Researcher: The target is an Actinomycetes protein of the carboxymuconolactone decarboxylase family: MDADRSERLGDIADDQLTDTQRTAIQRIVSGPRGGIAGPFVPLLRSPDLMNHLQAVGAFLRFQSSLPSQAIEVAVLAVARHWDQQFEWGHHHPLAVESGVPLSVIDEIEQRQRPTSGPEALAVTWDCATMMLDTGELDDATYDAGLAVLTEQGLVELIVTVGYYTTLAFVMNVAHTPAPPGPRLTIDRPSRARLCTNFGR

The starting nanobody, numbered sequentially along its chain, is: QVQLVESGGGLVQAGGSLRLSCAASGITVEYYNMGWYRQAPGKERELVAGILPGHTITYYADSVKGRFTISRDNAKNTVYLQMNSLKPEDTAVYYCAASKYDNGEKRYWGQGTQVTVSS

A model of the two together, with the target as the first chain:
């Protein structure tokens, strides 16, 4: 949508990096992520917070009780909801590698319940999108989530949706450039442009 | 197919300088976490320097900070390590590495180039 917007909270010159920022970078690089990109560039402005968020994200990505397919479906649902191009472009190939069918990814992009794949992924999508739309789960969706994901999996899904929403906010405010690769089709106006002072 | 080819290693006296190059194919260095690692005999491979994808933010091991500089030339698809004020402790095989952020521990490695610093 705004592909050419100037990045905010982007590069930091080497002579302006603090020792705390350098230490935070080294901690992430030495960990399971293997590098830094995306939301961690703006987050460098708060390096201690960055490291706490990194630790949560590493757990969700590499140590969750959820299958990788369920994590990736949830992340793609968050990216579609917030029109977040970095999250979409980064996670689309990860979802494919984890075994999420392309038809499921296409349904998510079109804001449709992914009925072309395993029911567990459709239930995951139901939970993620209801939380994004309403901030809660109704009884039927909660019961379906428990049945498919267990209590531990459902808690980890809730945190996944919130975590990637946090990253989507960071990157949308920072105008973080998307990686090369798959892009969301922009199918509606920017929410910020729809929020006007008119009629307040 | 990803290939990383290091060059520029050699023998140098303490206090001297070397510039290592890493020519990449099969990836675009601008969009990967590019870094240099080194391994001395009997030691584990350790991070030396890295540069963030899509940005100019760099990071260094404490042992080389202020002496080594990593840089990237996107047009040549090449990453460099300028090594100044070399010490015998810098003697190692130096490896170029590339990884995609948040893709597990999957890294591509070059074959390495020997750097030997004589006292």
């Amino acid at each position: 949508m705004d592909a050419d917007r100037s990045e905010r909270l982007g590069d930091i010159a080497d002579d302006q990096l603090t020792d705390t920022q350098r230490t935070a970078i080294q901690r992430i690089v030495s960990g399971p992520r293997g590098g830094i990109a995306g939301p961690f560039v703006p987050l460098l402005r708060s390096p201690d917070l960055m490291n706490h968020l990194q630790a949560v994200g590493a757990f969700l990505r590499f140590q969750s009780s959820l299958p990788s397919q369920a994590i990736e479906v949830a992340v793609l649902a968050v990216a579609r909801h917030w029109d977040q191009q970095f999250e979409w472009g980064h996670h689309h190939p990860l979802a494919v590698e984890s075994g999420v069918p392309l038809s499921v990814i296409d349904e998510i992009e079109q804001r449709q319940r992914p009925t072309s794949g395993p029911e567990a992924l459709a239930v995951t999508w139901d939970c993620a999108t209801m939380m994004l739309d309403t901030g809660e789960l109704d009884d039927a969706t909660y019961d379906a989530g428990l049945a498919v994901l267990t209590e531990q999996g459902l808690v980890e899904l809730i945190v996944t949706v919130g975590y990637y929403t946090t990253l989507a906010f960071v990157m949308n405010v920072a105008h973080t450039p998307a990686p090369p690769g798959p892009r969301l089709t922009i199918d509606r106006p920017s929410r910020a442009r729809l929020c006007t002072n008119f009629g307040r | 197919q990803v290939q990383l080819v290091e060059s520029g290693g050699g023998l140098v006296q303490a206090g001297g300088s070397l510039r290592l190059s890493c020519a990449a194919s099969g990836i675009t260095v601008e969009y990967y976490n590019m870094g240099w690692y080194r391994q001395a005999p009997g030691k584990e491979r350790e991070l030396v320097a890295g540069i963030l994808p899509g940005h100019t933010i760099t990071y260094y091991a404490d042992s080389v900070k202020g002496r080594f500089t990593i840089s990237r030339d996107n047009a040549k698809n090449t990453v460099y390590l300028q090594m100044n004020s070399l010490k015998p402790e810098d003697t190692a095989v130096y490896y170029c590495a590339a990884s995609k952020y948040d893709n597990g521990e999957k890294r591509y490695w070059g074959q390495g180039t020997q750097v030997t610093v004589s006292s």

Where do they meet?

Modeller: Binder CDR2 lies against target Asp11, Ile25, Val29 and Ile36, while CDR3 reaches Arg33, Arg61 and His90. The target's Pro177–Pro180 loop borders the site. All structures and binding effects here are computed predictions, not laboratory measurements.

Researcher: The first round is Tyr31→Gly/Tyr59→Phe/Lys106→Tyr. Binder Tyr31 touches target Pro180, Tyr59 rests on Ile25 and Val29, and Lys106 has no stable partner. Is binding enhanced?

Modeller: No, predicted binding is greatly diminished, with no reliable pose. Losing the ring against Pro180 may matter, but the substitutions can't be separated.

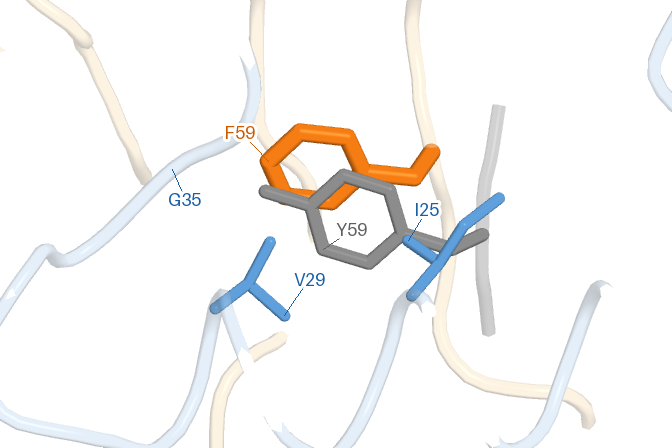
Tyr59→Phe near target Ile25 and Val29, with the old side chain gray, the new one orange and target residues blue. The close-ups each come from a single predicted structure, whose polar contacts are dashed; only those that persist from model to model count as bonds in the text.

Researcher: Give me a call on Tyr59→Asp alone, at that Ile25/Val29 contact: keep, cut, or indifferent?

Modeller: Cut; predicted binding worsens sharply and the placement becomes uncertain. A short, charged side chain probably can't cover that hydrophobic patch.

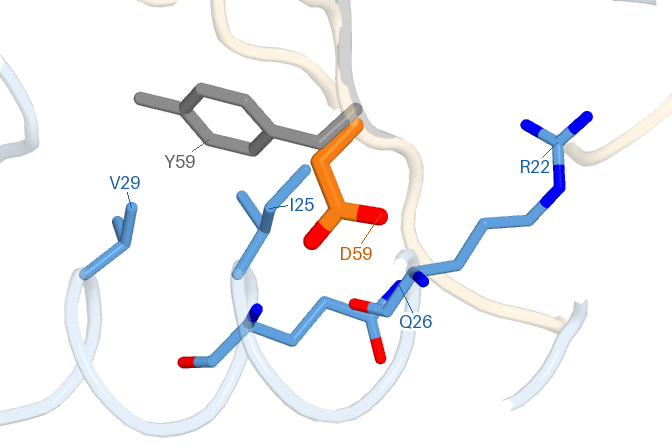
Tyr59→Asp, overlaid on the earlier pose, near target Ile25 and Val29.

Researcher: Binder Arg107 only grazes target Val29 and Gly34. Tell me if Arg107→Tyr compromises binding.

Modeller: Yes, severely in the prediction, which finds no convincing complex. Such faint contacts don't explain the loss.

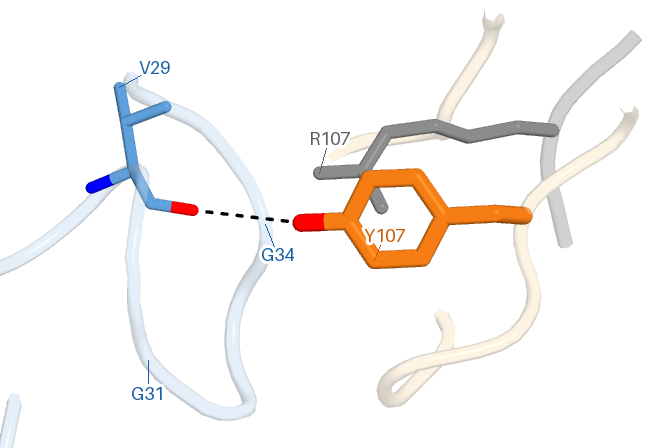
Arg107→Tyr near target Val29 and Gly34.

Researcher: Should I expect Tyr31→Met/Leu52→Trp/Tyr101→Asp to boost binding? Tyr31 meets target Pro180 and Leu52 meets Ile36. Tyr101 hydrogen-bonds to Arg33 and nestles among Ile36, Ala37, Phe40, Phe86 and His90.

Modeller: No, expect a steep decline, with no dependable pose. Aspartate seems ill-suited to that largely nonpolar pocket, though tryptophan could also crowd Ile36.

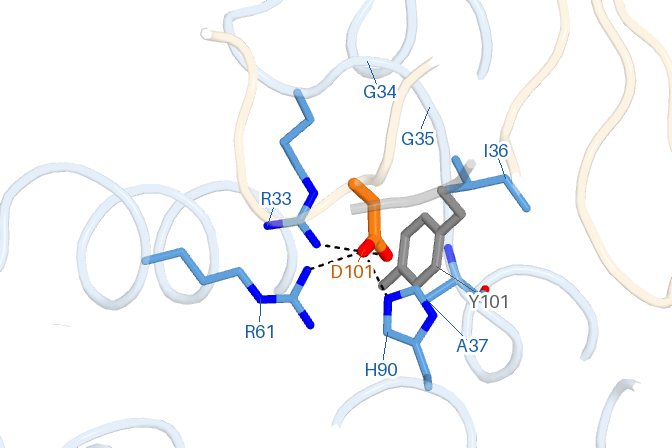
Tyr101→Asp near target Arg33, Ile36 and His90.

Researcher: Binder Gly54 makes no lasting contact. Is binding enhanced by Gly54→Leu?

Modeller: Yes, predicted binding is greatly enhanced, and this becomes the working design. Leu54 packs against target Pro179. Binder His55 trades Gly10 for Pro177, and Ile57 gains Val41 and a backbone hydrogen bond to Asp11. Leucine probably fills empty space beside the nonpolar proline rings, helping CDR2 settle.

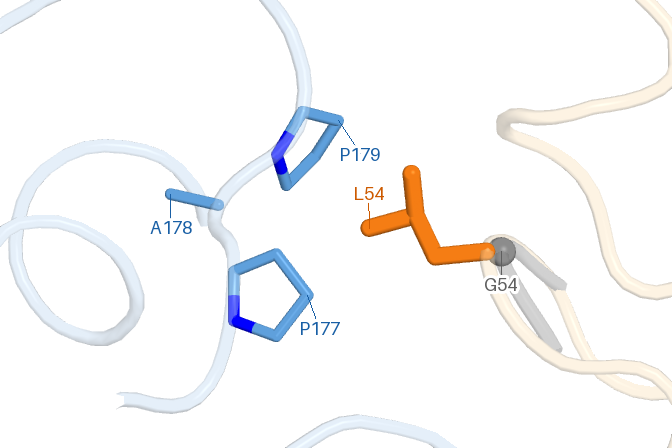
Gly54→Leu beside target Pro177, Ala178 and Pro179.

Researcher: Keep, cut, or indifferent on Leu52→Arg, where the leucine leans on target Ile36?

Modeller: Cut; modelled binding is far weaker, with no trustworthy placement. A long, charged side chain likely fits poorly against that hydrophobic surface.

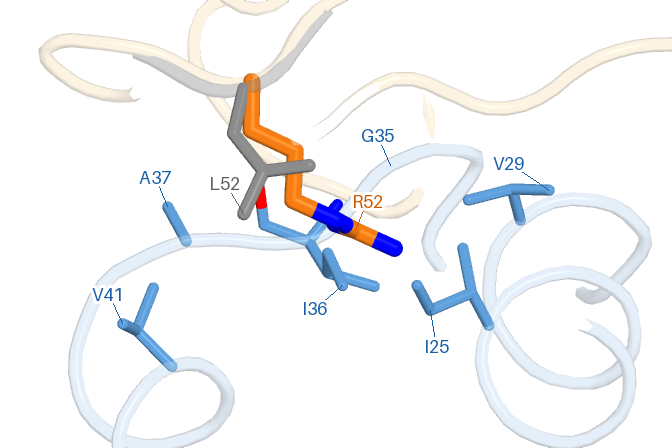
Leu52→Arg, overlaid on the earlier pose, near target Ile36 and Val41.

Researcher: Tell me if Leu54→Tyr/Lys100→Tyr/Gly104→Asp compromises binding. Leu54 touches target Pro179, Lys100 has no regular partner, and Gly104 hydrogen-bonds to Pro32, backbone to backbone.

Modeller: Yes, predicted binding is badly compromised. Tyr54 shifts to Pro177, displaced contacts include His55's with that proline, and Asp104 loses the backbone bond. Tyr100 bonds to Pro180's backbone and binder Lys106 pairs with Glu97, but these gains apparently don't compensate.

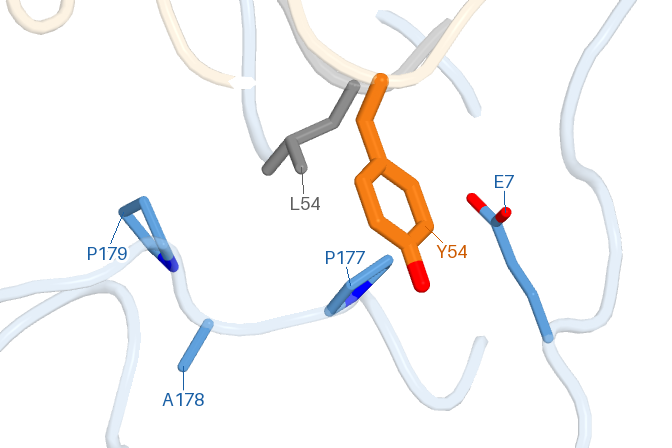
Leu54→Tyr beside target Pro177 and Pro179.

Researcher: Should I expect a boost from Tyr31→Arg/Tyr101→Trp/Asp102→Tyr? Tyr31 now touches target Pro179 and Pro180, Tyr101 skims Arg33 and His90, and Asp102 forms salt bridges with Arg33 and Arg61.

Modeller: No, expect a large decline; the binder finds no clear position. Removing the charge that pairs with both arginines is a plausible cause, though untested alone.

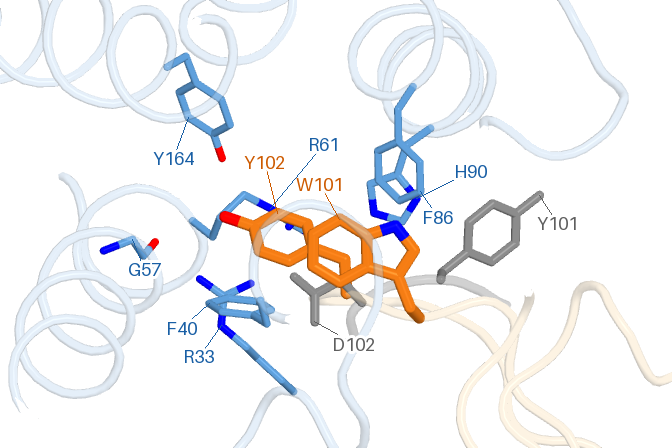
Tyr101→Trp/Asp102→Tyr, overlaid on the earlier pose, near target Arg33, Arg61 and His90.

Researcher: Is binding enhanced by Leu52→Ile/Thr56→Tyr/Asn103→Arg? Leu52 contacts target Ile36, Thr56 bonds to Asp11 through side chain and backbone, and Asn103 brushes Pro32 and Arg33.

Modeller: Yes, enhanced in the prediction, and all three enter the working design. Ile52 retains Ile36, and Tyr56 keeps the packing and backbone bond to Asp11, though Asp102 loses its backbone bond to Arg61. Arg103 reaches Leu94 and forms a salt bridge with Glu97. That pairing may help, but no substitution earns sole credit.

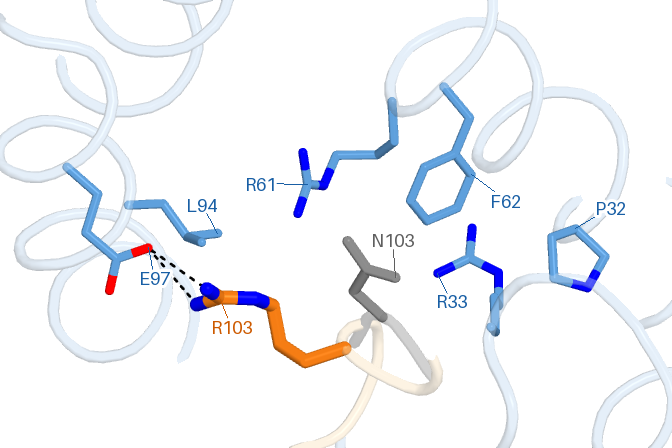
Asn103→Arg near target Leu94 and Glu97.

Researcher: Give me a call on Leu54→Met/Ser99→Asn/Glu105→Asp. Leu54 now spans target Pro177 to Pro179, Ser99 hardly reaches Gly34, and Glu105 has no consistent contact.

Modeller: Keep; predicted binding improves, so the working design takes all three. Met54 covers the same stretch, Asn99 hydrogen-bonds to Gly34's backbone, and Asp105 grazes Pro32. Binder Asn33 moves its bond from Ile36 to Gly34, and Asp102 gains one to His90. Better polar pairing may explain the combined gain.

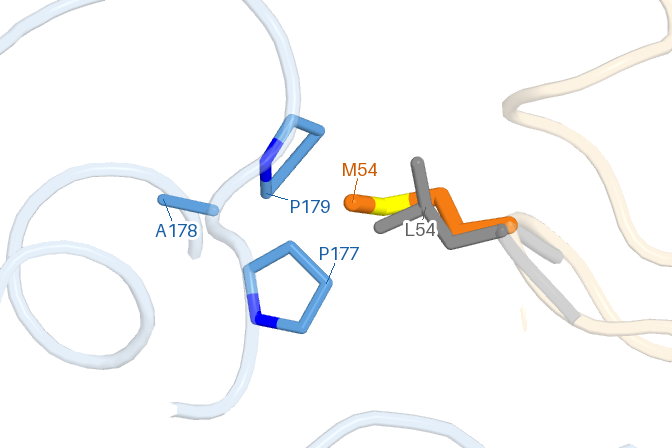
Leu54→Met against target Pro177, Ala178 and Pro179.

Researcher: Tell me if Tyr31→Asp/Tyr56→Thr/Asn99→Gly compromises binding. The current residues contact target Pro180, Asp11 and Gly34, respectively.

Modeller: Yes, heavily, according to the model. Asp31 and Gly99 hold no stable contacts, Thr56 scarcely meets Asp11, and binder Ile57 loses its bond to Asp11 too. Several anchors probably loosen together.

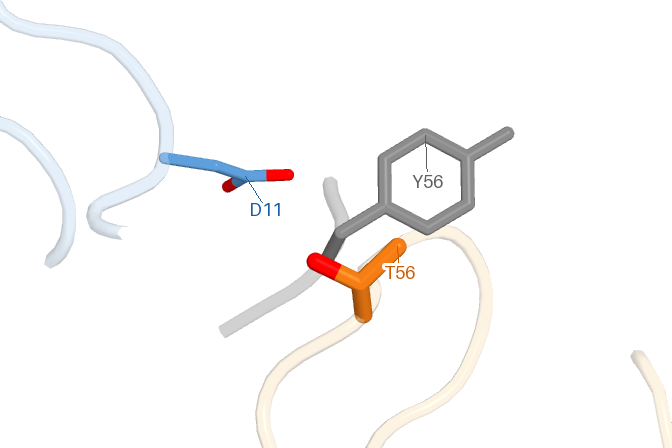
Tyr56→Thr beside target Asp11.

Researcher: Should I expect Ile57→Asn/Tyr101→Phe/Gly104→Ile to boost binding? Ile57 touches target Asp11 and Leu44, Tyr101 fills the pocket by Phe40 and Phe86, and Gly104 bonds to the backbones of Pro32 and Arg33.

Modeller: No, expect a large drop. Asn57 bonds to Ile12's backbone but leaves Leu44, Phe101 loses Phe86 and His90, and Ile104 packs on Pro32 and Gly34 without glycine's bonds. Bulk at 104 may disrupt the close backbone pairing, though any of the three could contribute.

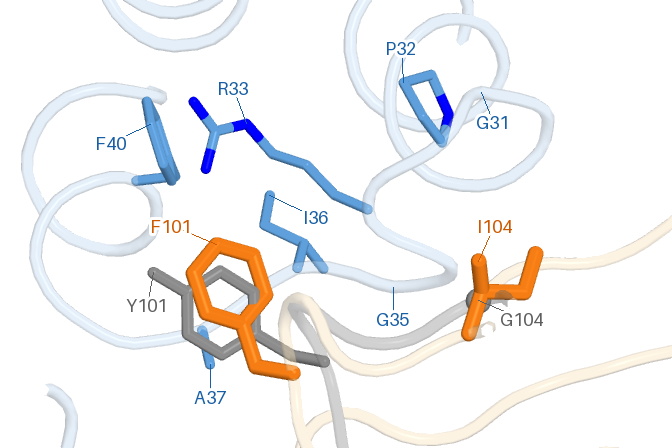
Tyr101→Phe/Gly104→Ile near target Pro32, Arg33 and Phe40.

Researcher: Is binding enhanced by Tyr59→Glu, replacing the ring on target Ile25 and Val29?

Modeller: No, predicted binding is diminished. Glu59 keeps both contacts and adds Gln26, while binder Asn33 loses its Gly34 bond. Glutamate reaches the patch, but its charge probably suits it less well than tyrosine's ring.

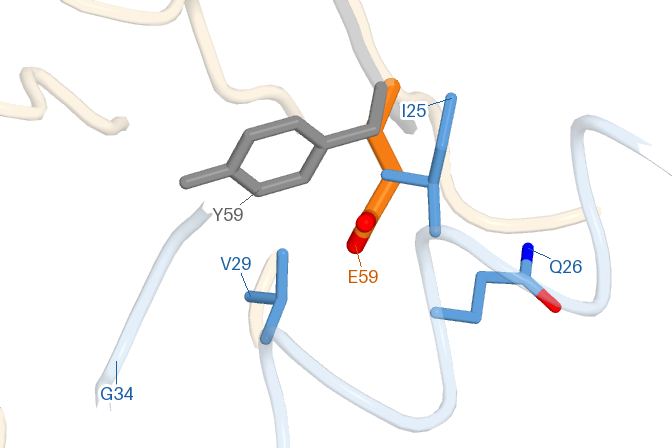
Tyr59→Glu near target Ile25, Gln26 and Val29.

Researcher: Keep, cut, or indifferent on Ile52→Leu/Ile57→Pro/Arg103→Asp? Ile52 touches target Ile36, Ile57 bonds to Asp11 through its backbone, and Arg103 pairs with Glu97.

Modeller: Cut; computed binding falls steeply, leaving no credible pose. Leucine was tolerated earlier, so the others are likelier causes: proline lacks a backbone NH to donate, and aspartate could repel Glu97.

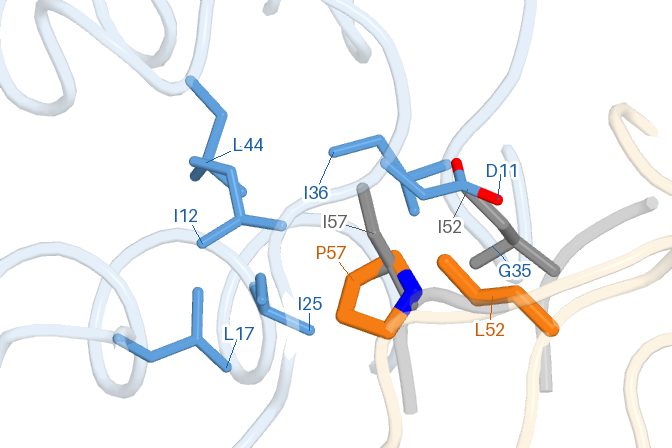
Ile57→Pro/Ile52→Leu near target Asp11, Ile36 and Leu44.

Researcher: Tell me if Tyr101→Phe alone compromises binding, in the pocket lined by target Ile36, Phe40, Phe86 and His90.

Modeller: No, predicted binding is intact and about level, so the working design retains tyrosine. Phe101 loses Phe86, gains Arg33 and keeps the rest. The hydroxyl seems dispensable, which points to Asn57 or Ile104 in the earlier combination.

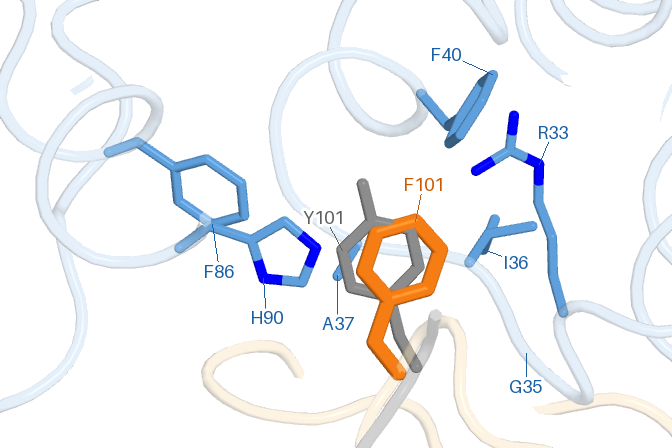
Tyr101→Phe among target Arg33, Phe40, Phe86 and His90.

Researcher: Should I expect a boost from Ile57→Phe, where isoleucine sits against target Asp11 and Leu44?

Modeller: No, expect a sharp decline. Phe57 keeps the Asp11 bond and packs on Ile12 and Leu44, but binder Tyr101 loses Phe86 and Gly104 loses its Arg33 bond. The larger ring may shift the nanobody enough to loosen CDR3.

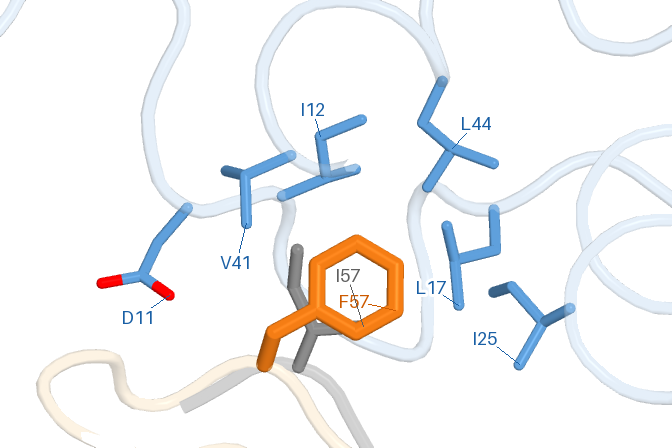
Ile57→Phe near target Asp11, Ile12 and Leu44.

Researcher: Is binding enhanced by Pro53→Leu/Ile57→Tyr/Lys100→His? Pro53 rests on target Ala37, Ile57 on Asp11 and Leu44, and Lys100 just brushes Arg33.

Modeller: No, modelled binding is greatly diminished and the pose is unresolved. That fits the trouble with a ring at 57, although losing proline could also reshape CDR2.

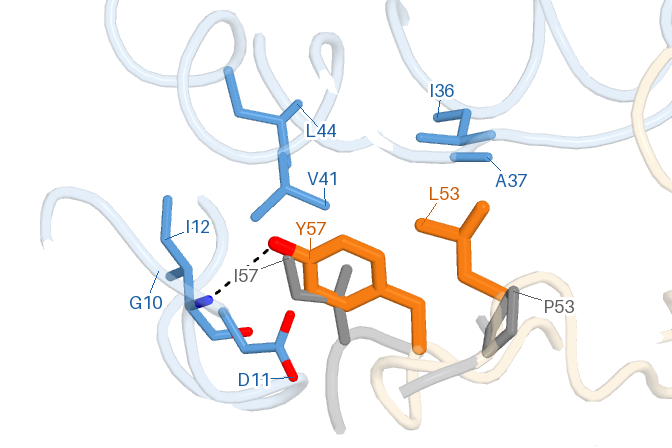
Ile57→Tyr/Pro53→Leu near target Asp11, Ala37 and Leu44.

Researcher: Give me a call on Tyr59→Trp, again at target Ile25 and Val29.

Modeller: Cut; predicted binding worsens. Trp59 keeps both and adds Gln26, while binder Ile57 gains Val41 and His55 loses Gly10. The contacts don't clearly explain it, but the patch may fit a tyrosine-sized ring best.

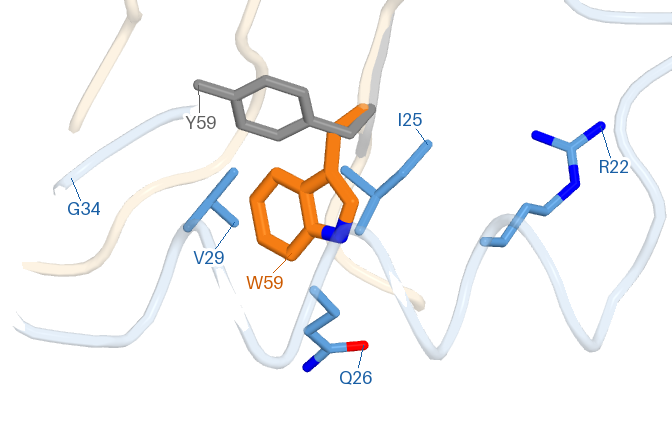
Tyr59→Trp near target Ile25, Gln26 and Val29.

Researcher: Which design is best overall?

Modeller: The working design, carrying Leu52→Ile/Gly54→Met/Thr56→Tyr/Ser99→Asn/Asn103→Arg/Glu105→Asp. It has a confidently modelled interface and is predicted to bind far better than the start: QVQLVESGGGLVQAGGSLRLSCAASGITVEYYNMGWYRQAPGKERELVAGIIPMHYITYYADSVKGRFTISRDNAKNTVYLQMNSLKPEDTAVYYCAANKYDRGDKRYWGQGTQVTVSS

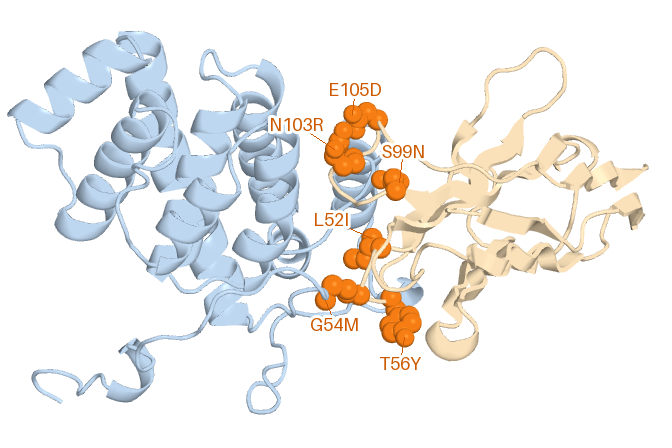
The final complex, with the target pale blue, the binder pale orange and side chains differing from the start as orange spheres.

Researcher: What does this target want from a binder?

Modeller: In CDR2, the predictions favor leucine or methionine at 54 against the target's proline loop, leucine or isoleucine at 52 against Ile36, and Tyr59 over Ile25 and Val29. Isoleucine suits 57, where it meets Leu44 and, like Tyr56, bonds to Asp11 through its backbone.

In CDR3, they favor tyrosine or phenylalanine at 101 in the Phe40 pocket. Asp102 facing Arg33 and Arg61, Arg103 facing Glu97, and Asn99 and Gly104 bonding to the target's backbone also look useful, though that evidence comes only from combined substitutions.

They disfavor charge at 52 or 59, larger rings at 57 or 59, and tyrosine in place of Arg107, despite how little that arginine touches.